# Substitutions in a minibinder against isoleucine–tRNA ligase

The target was isoleucine–tRNA ligase from a marine sediment metagenome, possibly a single domain of the enzyme.

Target sequence: MPGYVVSSEGNYAVAVPTEISPELASEGMAREIVHRLQIMRRSAGFDIADYIVTYYQGEAYVRQVMEEFADYIKQETLSKELVEGVPEEDVFTESHKLGGYDILLGVRKGAVY

Starting binder: NPPEEERRIRDLLFAVAYLYRDFLREEEDEEVVRQIFRIAAKAVLKLNGLPIDEKKIDEAFDLAIEYLRSQ

Modelled complex:
Amino acid sequence: MPGYVVSSEGNYAVAVPTEISPELASEGMAREIVHRLQIMRRSAGFDIADYIVTYYQGEAYVRQVMEEFADYIKQETLSKELVEGVPEEDVFTESHKLGGYDILLGVRKGAVY
Amino acid sequence: NPPEEERRIRDLLFAVAYLYRDFLREEEDEEVVRQIFRIAAKAVLKLNGLPIDEKKIDEAFDLAIEYLRSQ
Repeated sequence: MPGYVVSSEGNYAVAVPTEISPELASEGMAREIVHRLQIMRRSAGFDIADYIVTYYQGEAYVRQVMEEFADYIKQETLSKELVEGVPEEDVFTESHKLGGYDILLGVRKGAVY
Repeated sequence: NPPEEERRIRDLLFAVAYLYRDFLREEEDEEVVRQIFRIAAKAVLKLNGLPIDEKKIDEAFDLAIEYLRSQ
């Protein structure tokens, strides 16, 4: 059975899993990036079914997360590509700090074929 | 004081915020939320043999709340 410890302070008691791994942090980072990209799609005025190209620039850890979870991120945001780098000036961008890591995200509509 | 230890602390504190994200997002009493986060964060750091730094814990909490509630 996976273990929990109960930690108490004052009037509060919290059950905490004894095994919290770096994978949980990476998964959490990927899910929050997806969430932000989904909001950015709406802010940019894209249709719900539009395919996009997603840009990202950040610290080495951000690159690792984007690479490790690429298929998940692409599927959940309808991204045809995830492109590392600062996009051109016409691309809708937002700067964020997630888990203490700086990340620049950008989205543009993909070419129609 | 290696940079790797600081990174491990930062990543683990983010994982704690992620684990309790629904609670952090939904509970309106910020003092309750902060106390629960502190208890969980201290436990996680102790379990991983890392120093408990209450300043870093509070900084991680403030960042998490700002992000989670900025929708």

Every structure and every statement about binding below comes from computational prediction, and none was measured.

## Helix 1 and its target contacts

Round 1 made the substitution L19V in the binder's first helix and came out ahead of the starting design in the prediction. Leucine had rested against target P17, whereas the shorter valine lay against target I20. Binder L12 also gained contact with target S21 and P22, while binder S70 lost its hydrogen bond to target R36. The smaller hydrophobic side chain may have let the helix settle more closely against this stretch of the target. The variant became the running best.

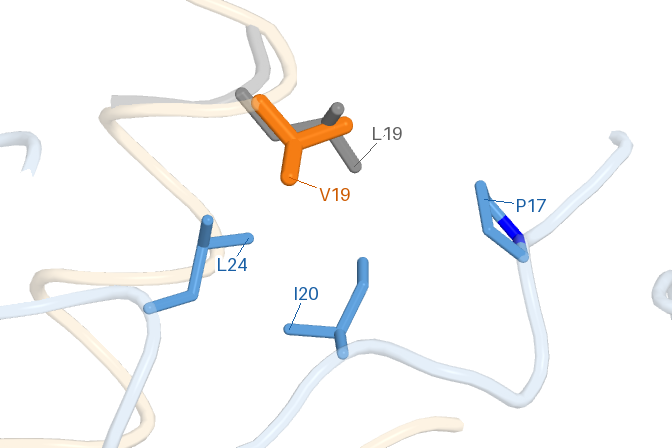
Binder L19V near target P17, I20 and L24, with the old side chain in gray, the new one in orange and target residues in blue. Dashes in these pictures mark polar contacts in a single prediction; some don't hold up in repeat predictions, and the text doesn't count them.

Round 2 combined R7E and D11Q in helix 1, and the pair was predicted to boost binding. Binder R7 had only grazed target Y101, but the glutamate formed a hydrogen bond with it. Binder D11 had contacted target P22 and hydrogen-bonded to Y101, while the longer, neutral glutamine reached target Y61. Elsewhere, binder R10 gained a salt bridge to target E59, binder L63 met target G99 and G100, and binder A15 left target L24. The rearranged polar contacts plausibly helped, although neither substitution could be credited separately. Both were carried forward.

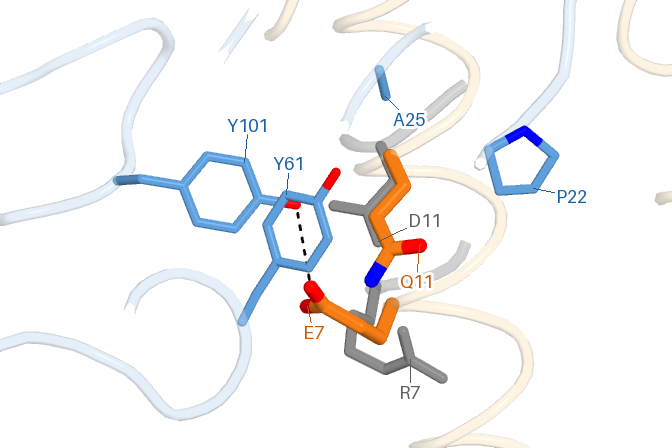
Binder R7E and D11Q with target P22, A25, Y61 and Y101.

In round 3, L12R in helix 1 and A43L in helix 2 made the design less likely to bind, by the model. Arginine kept the leucine's contacts with target S21 and P22, and binder L43 extended beyond target V16 to V5 and S7. The contacts therefore did not explain the decline. A charge beside the target's proline or crowding against its strands could have been responsible. Neither substitution was kept.

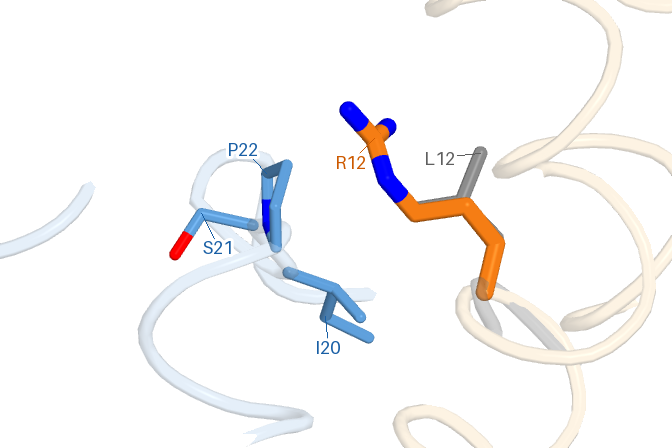
Binder L12R beside target I20, S21 and P22.

Round 4 tested F14E in helix 1, which was predicted to diminish binding sharply. The phenylalanine had lain between target A25, G28 and M29 on a helix and target L98, G99 and Y101 opposite them. Glutamate retained only G99. Binder L63 also lost contact with target G99, and binder Y67 lost a backbone hydrogen bond with target R36. The likely cause was the exchange of a broad nonpolar ring for a charge in a largely hydrophobic pocket. F14 stayed.

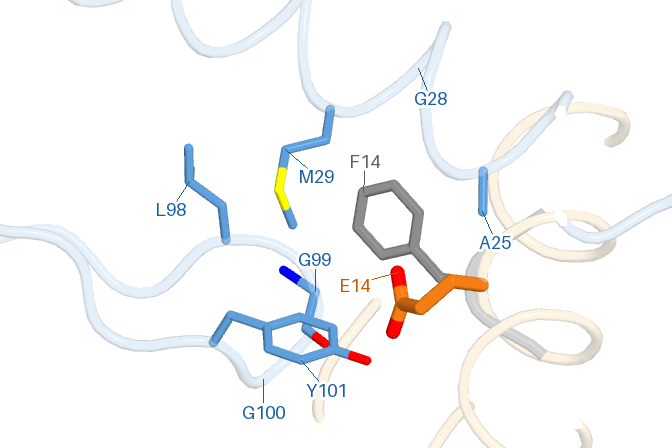
Binder F14E among target A25, G28, M29, L98, G99 and Y101.

## Helix 2 and the target's strands

With I39V in round 5, the design came out about level with the running best in the prediction. Isoleucine had spanned target S7, E9, Y12 and V14, while valine, shorter by one carbon, kept S7 and V14. A small branched hydrophobic residue apparently sufficed on this part of the target. The substitution was not carried forward.

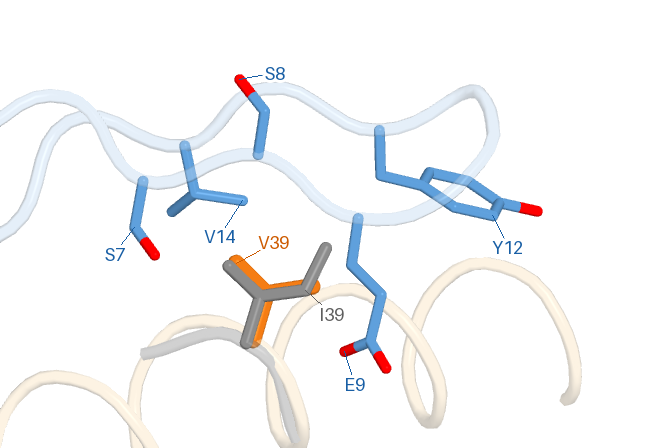
Binder I39V against target S7, E9, Y12 and V14.

## Helix 3 and the C-terminal tip

Round 6 introduced S70L and Q71R at the binder's C-terminal end and left predicted binding essentially unchanged. Serine had hydrogen-bonded to target R36 in the running best, and glutamine had brushed target H35 and R36. Neither replacement made a lasting contact with the target. These peripheral interactions seemed to contribute little, as is common for exposed polar groups that water can satisfy equally well. The pair was set aside.

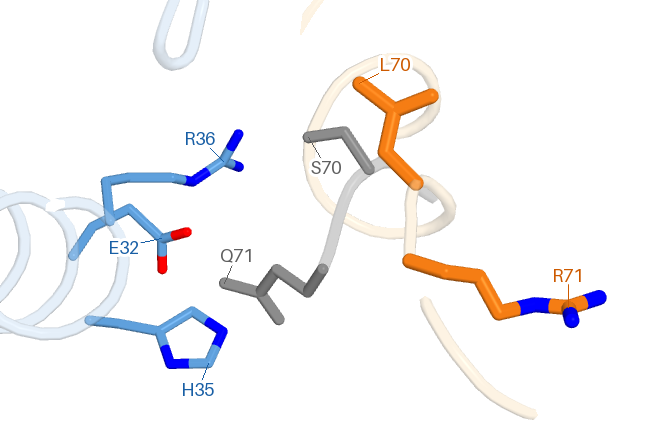
Binder S70L and Q71R near target E32, H35 and R36.

The round 7 variant, L63I in helix 3, came out behind in the prediction. Both side chains lay against target G99 and G100, so the contacts offered no explanation. Isoleucine branches close to the backbone, which may have suited the binder's helix or its fit against the glycine loop less well. Leucine was retained.

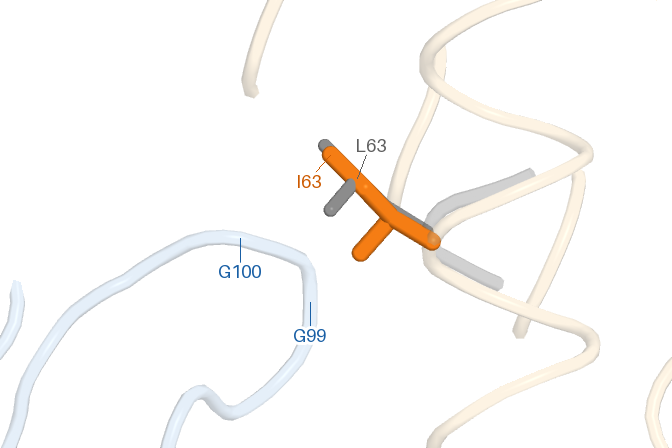
Binder L63I beside target G99 and G100.

In round 8, Y67E in helix 3 made the design neither more nor less likely to bind, by the model. Tyrosine had contacted target E32, L98 and G99 and formed a backbone hydrogen bond with R36. Glutamate instead lay against target K97 and L98 and hydrogen-bonded to the backbone of G99 and G100. Binder Y18 lost contact with target L24, and binder L63 with target G99. The new polar bonds may have offset the loss of the ring, but Y67 remained in the running best.

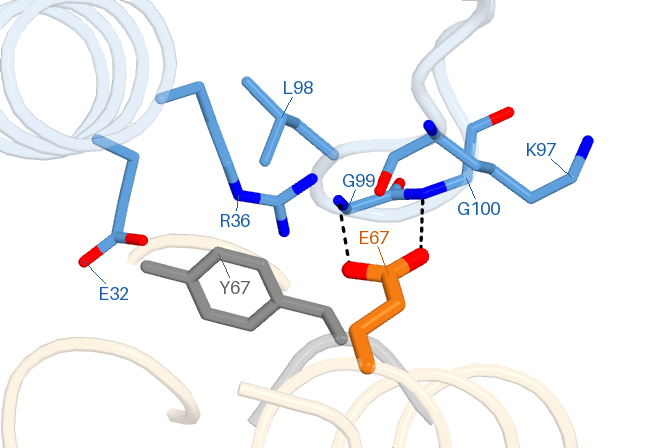
Binder Y67E with target E32, R36, K97, L98, G99 and G100.

## The target's helix and neighbouring loops

Round 9 combined Y18M, L47V and L63I, one in each binder helix, and fell far behind in the prediction. Tyrosine had covered target L24, G28 and R31 and hydrogen-bonded to R31, whereas methionine touched only G28. Valine at position 47 lost the leucine's faint contacts with target V5 and T18, and isoleucine at position 63 stayed on target G99 and G100. Binder L12 also parted from target P22, and binder Y67 lost its bond with target R36.

L63I had already been unfavorable alone. Removing the ring from the target's helix plausibly added to that cost, although its share was not isolated. All three substitutions were discarded.

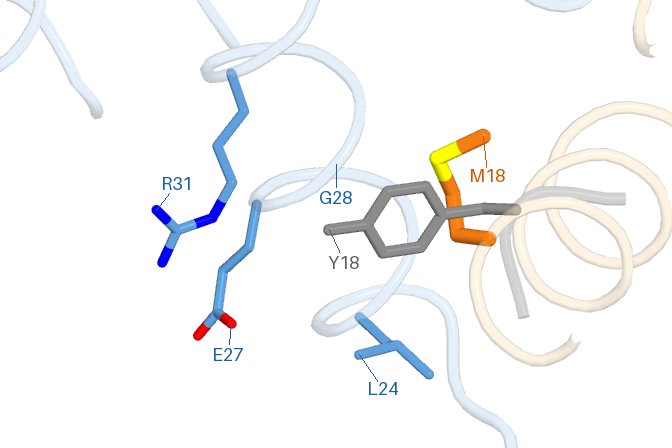
Binder Y18M facing target L24, E27, G28 and R31.

Round 10 placed R8F, Q11F and A15V in helix 1, leaving the design far less likely to bind, by the model. Beforehand, binder R8 had no stable target contact, Q11 lay against target Y61, and A15 against target A25. The variant could not be placed on the target with confidence, so its new contacts were unknown. Extra bulk at positions 11 and 15 may have obstructed the helix's close approach, but no single cause could be assigned. None was kept.

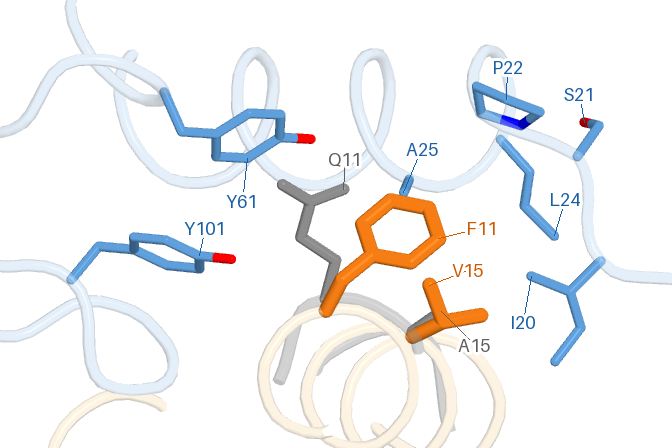
Binder Q11F and A15V with target P22, L24, A25, Y61 and Y101.

In round 11, F14Y in helix 1 and V44Q in helix 2 were together predicted to diminish binding greatly. Tyrosine kept target A25, M29, L98 and G99 but lost G28 and Y101. Glutamine retained the valine's contact with target I20, added V16 and hydrogen-bonded to the backbone of P17, while binder L12 gained target I20. Both substitutions brought polar groups into mostly nonpolar surroundings, and the cost of shedding their water may have outweighed the new contacts. Either could have been responsible, and both were dropped.

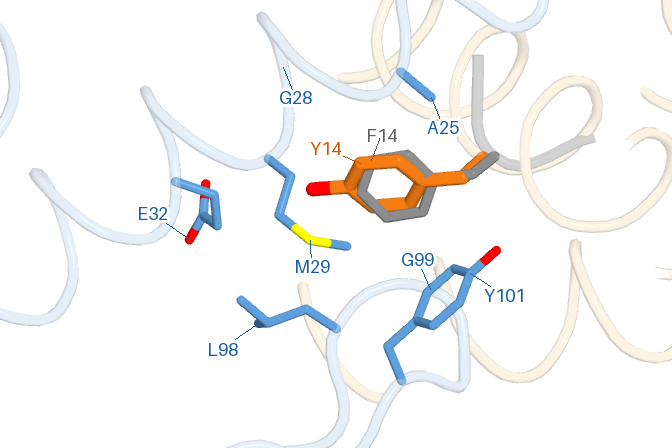
Binder F14Y among target A25, G28, M29, L98, G99 and Y101.

Round 12 tested L68Y in helix 3 and produced a design more likely to bind, by the model. Leucine had made no persistent target contact, and tyrosine only grazed target E32. Binder Q71 gained a hydrogen bond to target R36, but binder Y18 lost both target L24 and its hydrogen bond to R31, and binder L63 lost target G99. These contacts did not readily account for the gain, which may have reflected a shift in how helix 3 sat. The variant became the running best.

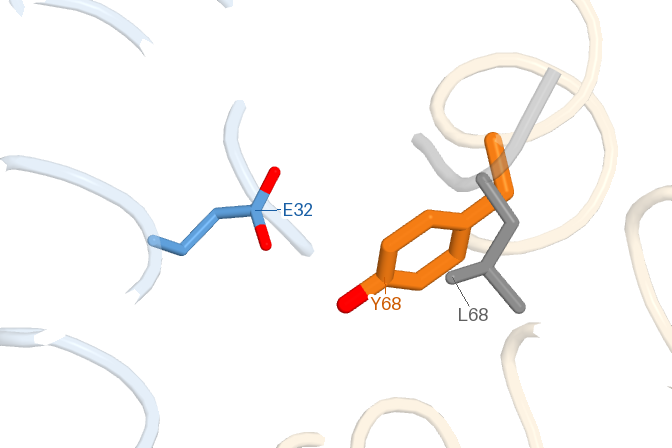
Binder L68Y near target E32.

The combination of F14D, Q35F and L63W in round 13 came out far behind in the prediction. Aspartate kept only target G99 from the pocket that phenylalanine had occupied. On helix 2, binder F35 added target E9 to the glutamine's contact with Y12, and binder V32 gained target Y12 as I39 lost it. On helix 3, binder W63 spread from target G100 across K97, L98 and G99. The resemblance to F14E pointed to position 14 as the likely main cause, and the added aromatic contacts did not rescue the design. The running best was unchanged.

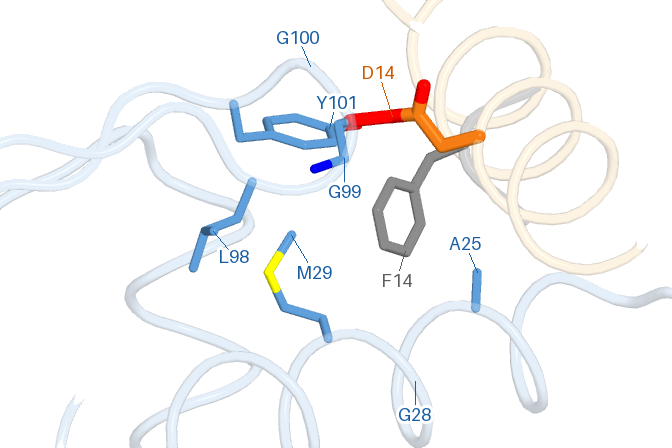
Binder F14D with target A25, G28, M29, L98 and G99.

Round 14 brought together R8Q, F14V and L47Y, which were predicted to diminish binding severely. Glutamine lost the contact that binder R8 had by then made with target P22. Tyrosine at position 47 lay against target T18, where leucine had only skimmed V5. Valine at position 14 touched target G99 and Y101 but no longer reached A25, G28, M29 or L98. Although it was not tested alone, this suggested that the pocket needed size as well as hydrophobicity. The substitutions were not retained.

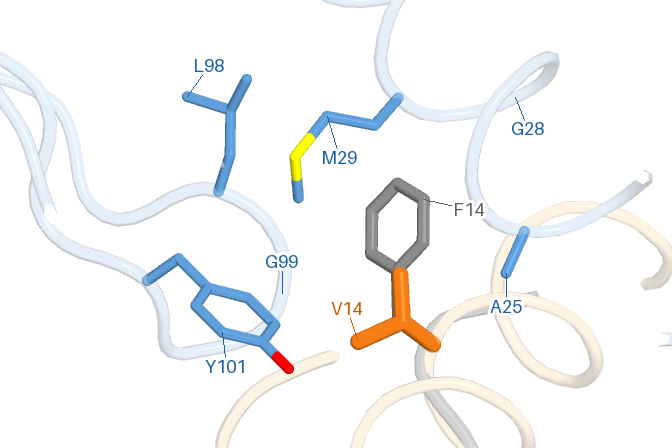
Binder F14V with target A25, G28, M29, L98, G99 and Y101.

In round 15, A15G and Y18W in helix 1, together with L63N in helix 3, came out ahead in the prediction. Tyrosine had contacted target G28 and R31, and the larger tryptophan extended along the target's helix to L24 and E32 as well. Glycine only brushed target I20 and A25, where alanine had rested on A25. Asparagine touched target G99 in addition to the leucine's G100. Binder L12 gained target I20, and binder F14 exchanged target A25 for Y101.

The broader ring, perhaps accommodated by the room left at position 15, was a plausible source of the gain, but the contributions could not be separated. All three substitutions entered the running best.

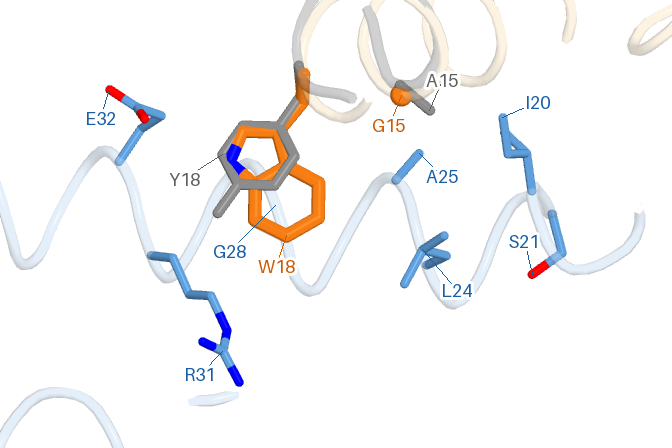
Binder Y18W and A15G with target I20, L24, A25, G28, R31 and E32.

## The flanks of the interface

Round 16 combined E7H and Q11E in helix 1 with Y67H in helix 3, and the design was less likely to bind, by the model. Histidine at position 7 lost the hydrogen bond to target Y101, while glutamate at position 11 preserved the glutamine's contacts with target Y61 and Y101. Histidine at position 67 kept target L98 and a hydrogen bond to E32, but lost the tyrosine's bond to R36.

Binder Y68 gained a hydrogen bond to target E32, whereas binder Q71 lost its bond to target R36 and binder F14 lost target L98 and Y101. Because Y67E had been tolerated, looser contact around target Y101 was a plausible, though unproven, explanation. The set was not carried forward.

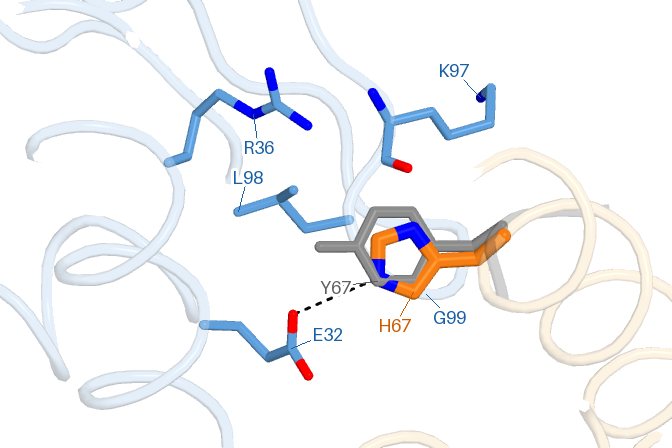
Binder Y67H near target E32, R36, K97, L98 and G99.

In round 17, L12M in helix 1 and V32A in helix 2 were predicted to leave binding about the same. Methionine reproduced the leucine's contacts with target I20, S21 and P22, and alanine rested on target Y12, which valine had touched only lightly. Both substitutions preserved nonpolar character, which probably explained the tolerance. The running best was retained.

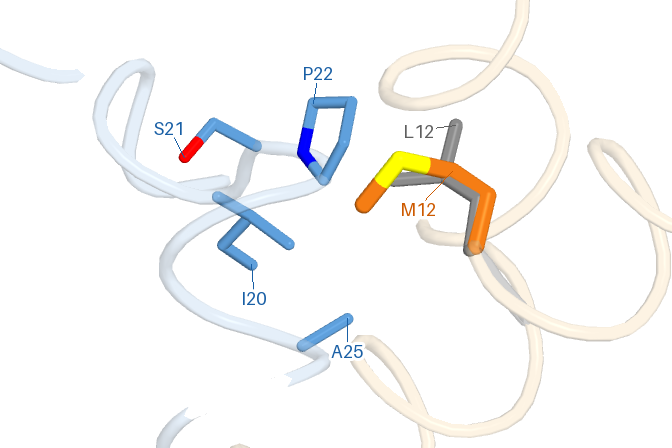
Binder L12M beside target I20, S21, P22 and A25.

## The resulting design

The best design overall was that of round 15, carrying R7E, D11Q, A15G, Y18W, L19V, L63N and L68Y. It came out far ahead of the starting design in the prediction, and its interface was modelled with confidence.

Final binder: NPPEEEERIRQLLFGVAWVYRDFLREEEDEEVVRQIFRIAAKAVLKLNGLPIDEKKIDEAFDNAIEYYRSQ

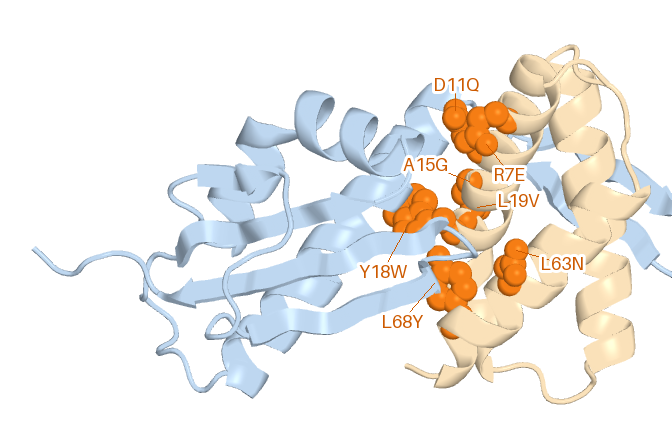
The whole final complex, with the target in pale blue, the binder in pale orange and the side chains that differ from the start as orange spheres.

## What the predictions favored on this target

The clearest preference was for phenylalanine at binder position 14, between the target's G28 and M29 and its L98, G99 and Y101. Every variant with an acid, valine or tyrosine there fell far behind in the prediction, although only F14E was tested alone. The favored designs also had a broad aromatic residue at position 18 against the target's helix, a very small residue at 15, valine at 19 against target I20, and a nonpolar residue at 12 beside target S21 and P22. Near target Y101, Y61 and E59, the predictions favored the polar set of binder E7, R10 and Q11.

On helix 2, binder I36, I39, A43 and V44 covered target Y12, V14, V16 and I20 with nonpolar side chains, and position 39 tolerated valine. Binder Y20 and N48 hydrogen-bonded to the target's backbone, and binder K42 formed a salt bridge with target E9, but none of these was varied. On helix 3, tyrosine was favored at position 68, while positions 67, 70 and 71 tolerated the changes tested apart from other sites.

The predictions argued against acidic residues at binder position 14 and isoleucine at 63. With less certainty, because the substitutions came in groups, they also disfavored a smaller or more polar residue at 14, loss of the ring at 18, added bulk at 11, 15 or 43, and polar side chains at 12 or 44.